# Mutational variants of a minibinder against a Bacillaceae EndoU domain

An arginine in a target loop, approached by several binder side chains at once, was the most distinctive residue of the site. The target was an EndoU domain-containing protein from Bacillaceae, and the binder an 87-residue minibinder. Structures and mutational effects alike were inferred from computational predictions, not measured.

Target sequence: MKSDTKITIGEETKVKKFIDSIDDLKDTGNFRDDRAVKHVFEGEINARGQAVGYHSEVMPNSPGRPIPGTESSPNQYGVYRAEIEVNGVPKTSNGGISTFFPKDWDAQEIVNAINEAYRNKQFVPGTRNTYVGDLPNGMEIQMYINGDGKIISAYPLY

Starting binder sequence: QNYEIDEENFSFDNPEDMKRLFEVIEKLSPQLQEILYALLEMVKNGASPMELEGFILDFEDSPPEEFNLLVAIIEIAQKYLAELQAQ

That arginine, Arg128, formed salt bridges with binder Glu7 and Glu75. All mutations below were in the binder. Each variant was built on and compared with the reference, the best design up to that point.

## 1. A38D, M50E and F67H

Binder Ala38 (helix 2) lay against target Arg48, Met50 (helix 3) had no persistent contact, and Phe67 (helix 4) rested on target Tyr144. The variant was predicted to bind far better and became the reference.

Asp38 added a salt bridge to Arg48, Glu50 grazed target Arg32, and His67 kept the Tyr144 contact while hydrogen-bonding to target Asn129. Charge complementarity and the new hydrogen bond plausibly helped, though their contributions were not separated.

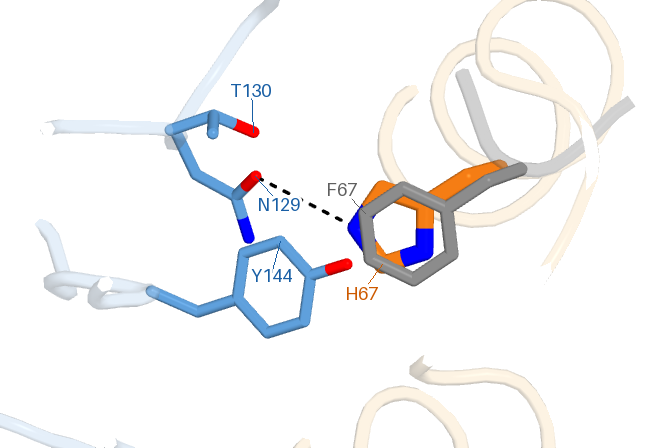
F67H with target Asn129, Thr130 and Tyr144; close-ups show the old side chain in gray, the new in orange and target residues in blue. Throughout, dashed lines are the polar contacts of just the one model drawn; some don't hold up in repeat predictions, and the text doesn't count them.

## 2. D38Y, E53K and D58E

Binder Asp38 and Asp58 both paired with target Arg48, and Asp58 also hydrogen-bonded to target Asn46. Glu53, in helix 3 like Asp58, engaged target Arg32, Asn146 and Ile152. With these mutations, predicted affinity fell sharply.

No reliable pose emerged. Removing one acid, reversing another beside an arginine and lengthening a third could each have disturbed the charge pairing.

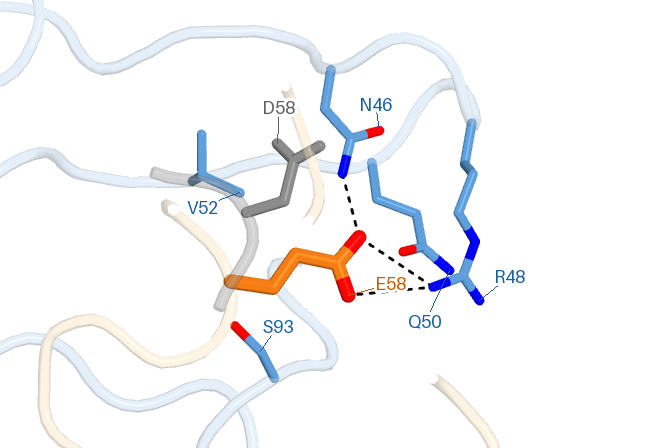
D58E with target Asn46, Arg48 and Gln50.

## 3. Q31N and E53S

Binder Gln31 (helix 2) touched target Ser93, while Glu53 bridged to target Arg32 and hydrogen-bonded to Asn146. The variant behaved as a severely compromised binder in the model.

Its placement was uncertain. Serine lacks the charge and reach of glutamate, a likely explanation, although shortening residue 31 may have contributed.

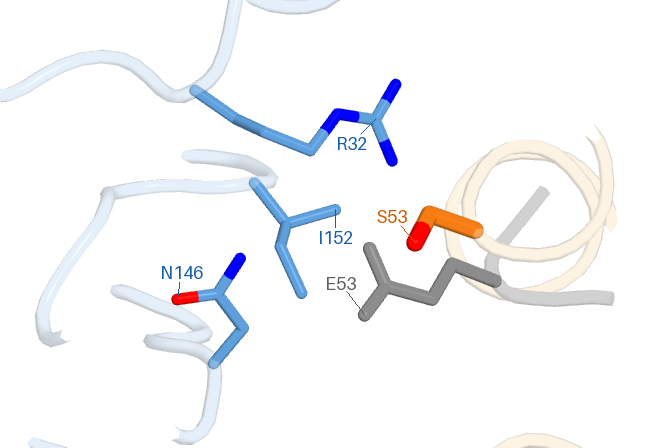
E53S with target Arg32, Asn146 and Ile152.

## 4. E7R and I35M

Binder Glu7, in a loop, paired with target Arg128, and Ile35 (helix 2) leaned on target Arg48. Next to the reference, the variant was predicted to bind worse.

Met35 preserved the Arg48 contact, whereas Arg7 placed a positive charge against Arg128. Repulsion seemed the likelier cause.

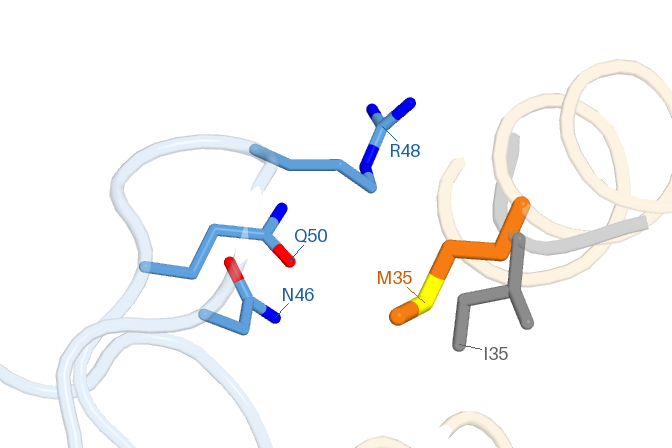
I35M with target Asn46, Arg48 and Gln50.

## 5. Q31E and L57A

Binder Gln31 contacted target Ser93, and Leu57 (helix 3) sat against target Arg35, His39, Ile152 and Ser153. The mutations were expected to leave the binder better able to bind, and both entered the reference.

Glu31 still met Ser93, while Ala57 only skimmed the target. The backbone of binder Asp61 gained hydrogen bonds to target Tyr144 and Tyr155, although other bonds were lost, including His67 to Asn129. A smaller residue 57 may have let the adjacent binder loop settle differently.

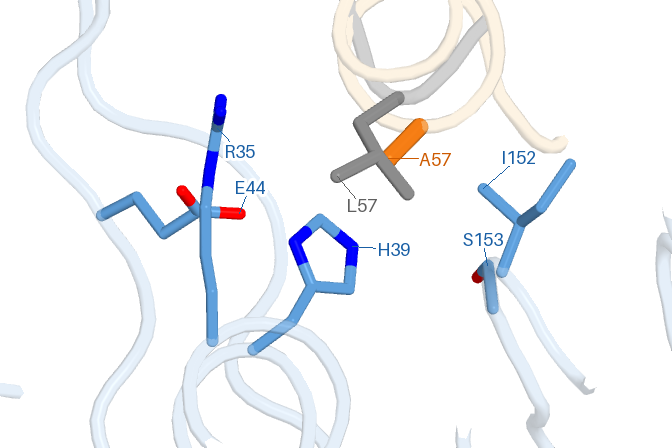
L57A with target Arg35, His39, Ile152 and Ser153.

## 6. I56Q, H67W and E75D

Binder Ile56 (helix 3) covered target Tyr144 and Ile152, His67 adjoined Tyr144, and Glu75 (helix 4) paired with target Arg128. Computed affinity dropped steeply.

The complex could not be modelled with confidence. A polar amide on a hydrophobic patch, a bulkier ring and a shorter acid were all possible liabilities.

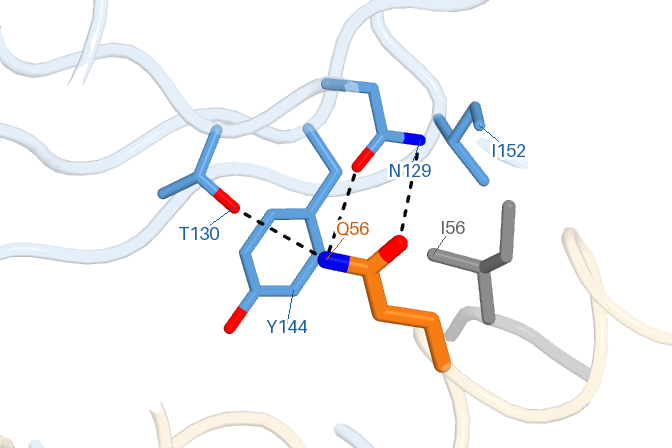
I56Q with target Tyr144 and Ile152.

## 7. L69F and L84K

Neither Leu69 nor Leu84, both in binder helix 4, made lasting contact with the target. The variant behaved as an improved binder in the prediction and became the reference.

The new side chains also stayed clear of the target. Binder Asp58 gained a hydrogen bond to target Asn46 and contact with Val52, but the contacts did not reveal how the mutations acted.

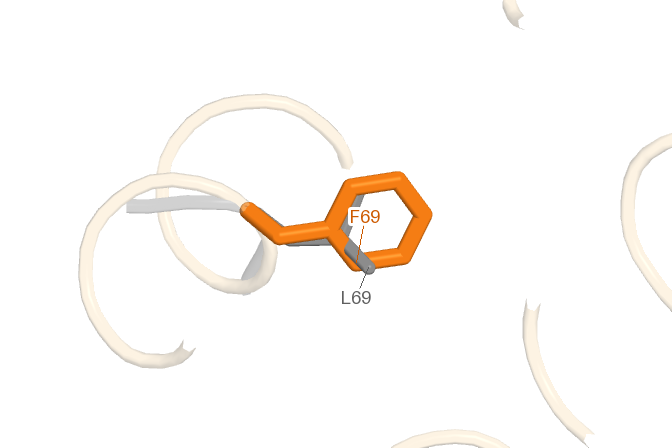
L69F, with no target residue near enough to draw.

## 8. S62R and N68L

Binder loop residue Ser62 brushed target Tyr144. Asn68 (helix 4) hydrogen-bonded to the backbone of target Gly126 and Arg128 and touched Thr127. Relative to the reference, modelled binding was much worse.

Arg62 found no stable partner. Leu68 lay against Thr127 and Arg128 but could not hydrogen-bond, probably leaving backbone groups unsatisfied. Binder Asp61 also lost its salt bridge to target Arg81.

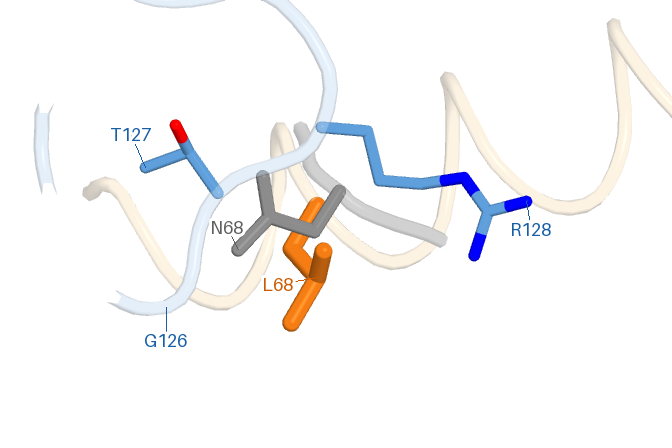
N68L with target Gly126, Thr127 and Arg128.

## 9. H67R and E75R

Binder His67 rested on target Tyr144, and Glu75 paired with target Arg128. The variant was predicted to be far less able to bind.

Arg67 hydrogen-bonded to Tyr144 and Arg75 to the Arg128 backbone. These bonds apparently did not compensate for replacing a salt bridge with neighboring positive charges.

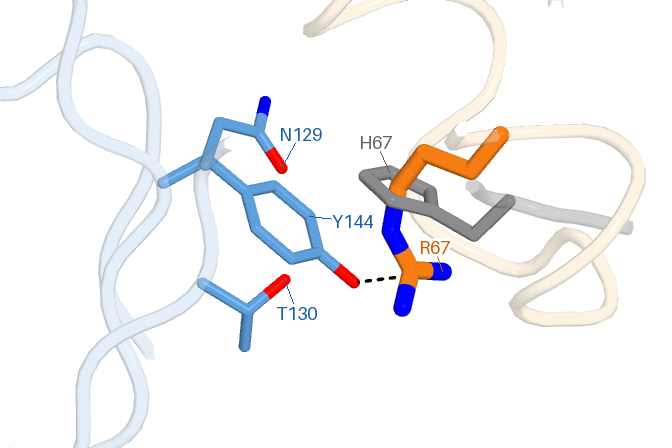
H67R with target Asn129, Thr130 and Tyr144.

## 10. E53Q and D61N

Binder Glu53 and loop residue Asp61 formed salt bridges with target Arg32 and Arg81, respectively. With both acids converted to amides, predicted affinity fell heavily.

Gln53 hydrogen-bonded to Arg32 and Asn146, and Asn61 retained its backbone bonds. However, the salt bridges vanished, as did the hydrogen bond from residue 61 to target Asn94. Since shape hardly changed, charge probably mattered at one or both positions.

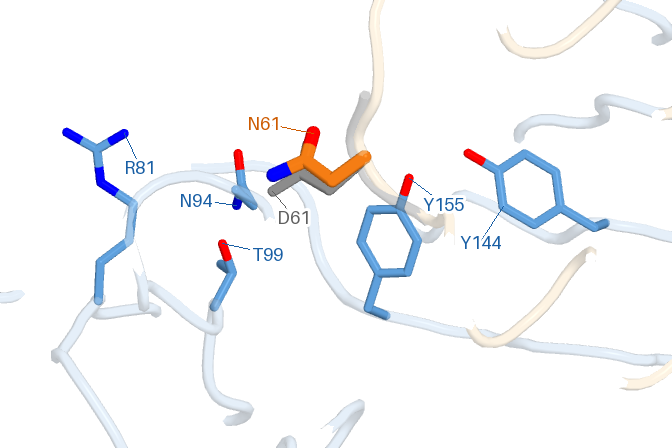
D61N with target Arg81, Asn94, Tyr144 and Tyr155.

## 11. F55W and E75S

Binder Phe55 (helix 3) lightly touched target Arg48, and Glu75 paired with target Arg128. The model treated the variant as a greatly weakened binder.

Trp55 made only glancing contact with target Arg35 and Arg48, and Ser75 disengaged. The lost salt bridge was a plausible cause, although binder Asp58 also came near the like-charged target Glu44.

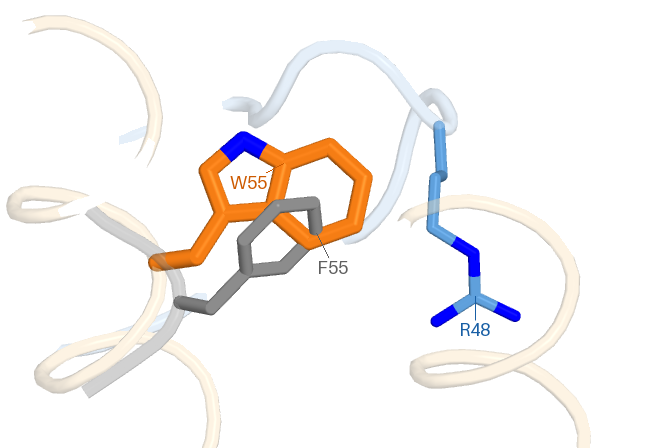
F55W with target Arg48.

## 12. S11D, L32M and F55L

Binder Ser11 (loop) and Leu32 (helix 2) had no regular target partners, while Phe55 grazed target Arg48. The variant was computed to bind worse than the reference.

Asp11 and Met32 remained out of contact, and Leu55 still grazed Arg48. Binder Asp58 again approached target Glu44, but the mutated residues' own contacts offered no explanation.

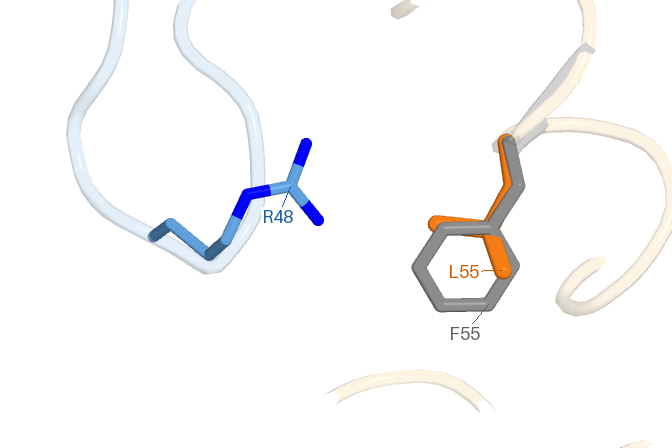
F55L with target Arg48.

## 13. F55I and A57L

Binder Phe55 was in marginal contact with target Arg48, as was Ala57 with target His39, Ile152 and Ser153. The pair was expected to leave the binder much less able to bind.

Ile55 lost contact, and the restored Leu57 pressed against His39 and Ser153. Binder Glu53 no longer lay against target Arg32, suggesting that added bulk or β-branching had shifted helix 3.

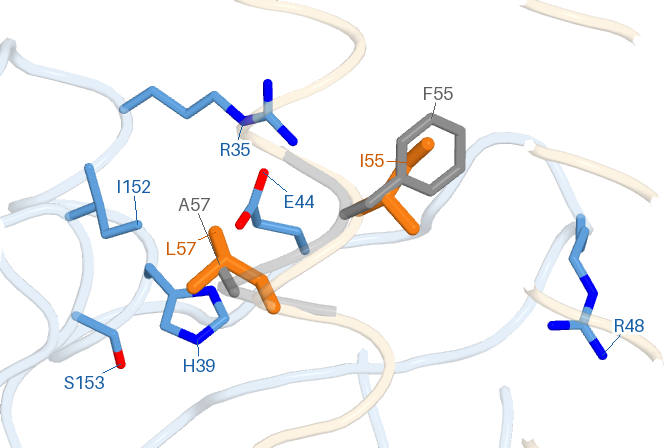
A57L and F55I with target His39, Arg48, Ile152 and Ser153.

## 14. E60Q, D61F and V71E

Binder loop residue Glu60 hydrogen-bonded to target His39, His55 and Ser153. Asp61 engaged target Arg81, Asn94, Tyr144 and Tyr155, and Val71 (helix 4) abutted target Arg128 and Asn129. Modelled affinity declined drastically.

No dependable binding geometry was found. Removing both loop acids probably disrupted their polar network, though a charge at position 71 may also have interfered.

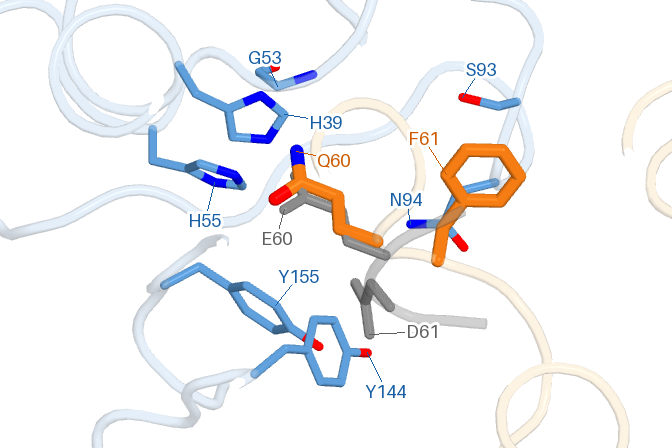
E60Q and D61F, laid onto the earlier design's pose, with target His39, His55, Asn94 and Tyr155.

## 15. D38F and A57L

Binder Asp38 paired with target Arg48, and Ala57 skimmed target His39, Ile152 and Ser153. The variant was a markedly compromised binder in the prediction.

Phe38 lay against target Ala47 and Arg48 without a salt bridge, while Leu57 contacted its neighbors more fully than alanine had. Lost charge pairing, crowding at position 57 or both could account for the result.

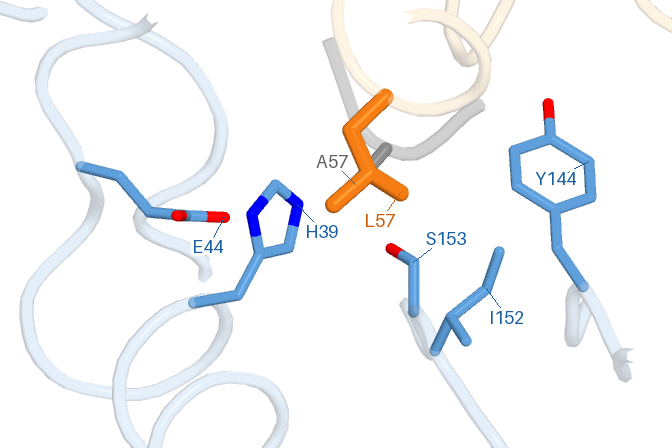
A57L with target His39, Ile152 and Ser153.

## 16. E26K, F55L and S62A

Binder Glu26 (helix 1) had no consistent contact, while Phe55 and Ser62 brushed target Arg48 and Tyr144, respectively. The variant was predicted to bind about as well as the reference, which was retained.

Lys26 stayed clear, and Leu55 and Ala62 kept the same faint contacts. The apparent tolerance of F55L suggested that S11D or L32M lay behind the loss in variant 12.

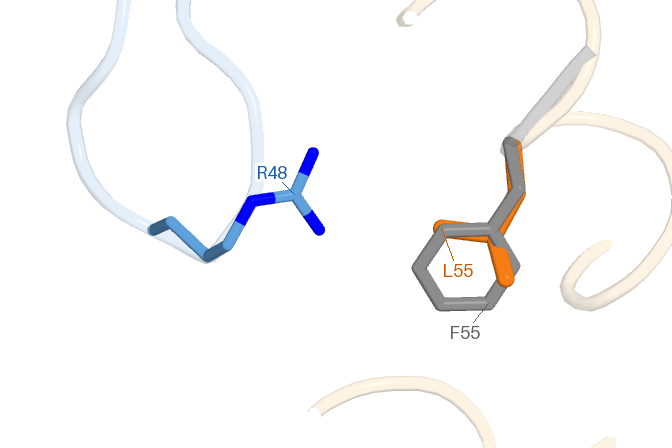
F55L with target Arg48.

## 17. E31L and A57Q

Binder Glu31 touched target Ser93, and Ala57 lay at the edge of contact with target His39, Ile152 and Ser153. The mutations were predicted to leave the binder less able to bind.

Leu31 kept the Ser93 contact, and Gln57 hydrogen-bonded to target Arg35 and the Ile152 backbone. Meanwhile, binder Asp58 lost its bond to target Asn46, and Asp61 its bridge to Arg81. The larger residue 57 may have formed its bonds at its neighbors' expense.

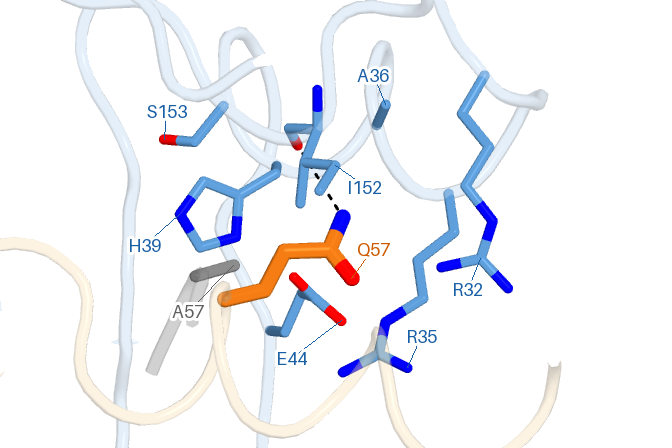
A57Q with target Arg35, His39 and Ile152.

## 18. E34N and V71W

Binder Glu34 (helix 2) hydrogen-bonded to target Gln50, and Val71 abutted target Arg128 and Asn129. Computed affinity stayed roughly where it was, and the reference was kept.

Asn34 lost that bond and only grazed target Arg48. Trp71 extended to target Asn146 and Ile152, while the salt bridge from binder Glu75 to Arg128 disappeared. Broader packing may have offset the polar losses.

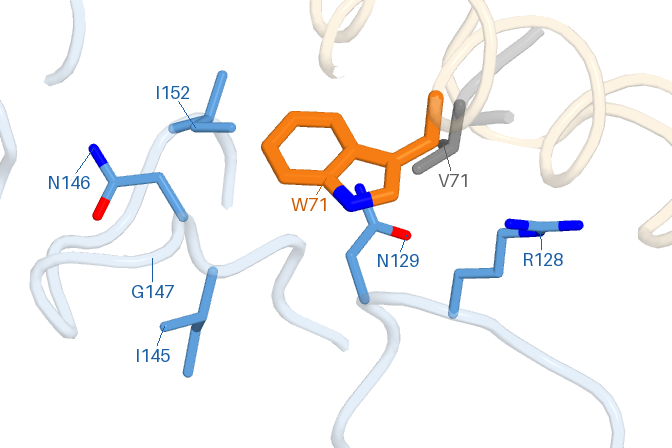
V71W with target Arg128, Asn129, Asn146 and Ile152.

## Final design and interface preferences

Variant 7 was the best overall, carrying Q31E, A38D, M50E, L57A, F67H, L69F and L84K. It had a confidently modelled interface and was predicted to bind far better than the starting design.

Final binder sequence: QNYEIDEENFSFDNPEDMKRLFEVIEKLSPELQEILYDLLEMVKNGASPEELEGFIADFEDSPPEEHNFLVAIIEIAQKYLAEKQAQ

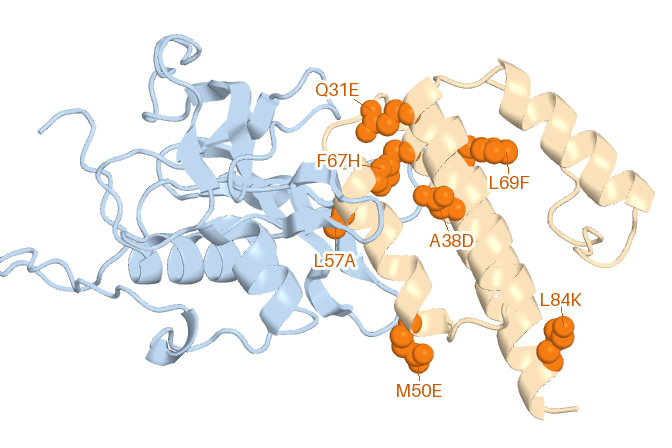
The final complex, with the target in pale blue, the binder in pale orange and side chains that differ from the start as orange spheres.

Because mutations were always combined, preferences at individual positions remained inferences. The predictions favored binder acids facing the target's arginines: Glu7 and Glu75 at Arg128, Asp38 and Asp58 at Arg48, Glu53 at Arg32, and Asp61 at Arg81. They also favored hydrogen-bonding groups at binder Glu60, facing target His39, His55 and Ser153, and at binder Asn68, facing the target loop backbone. The best design had hydrophobic Ile56 and compact His67 against target Tyr144, and a small residue at binder position 57.

Binder position 71 appeared to accept a large aromatic ring, and positions 55 and 62 some modest changes. The predictions argued against positive charges beside the target's arginines, neutralizing or shortening the acids that paired with them, and adding bulk at position 57, even when it created new contacts.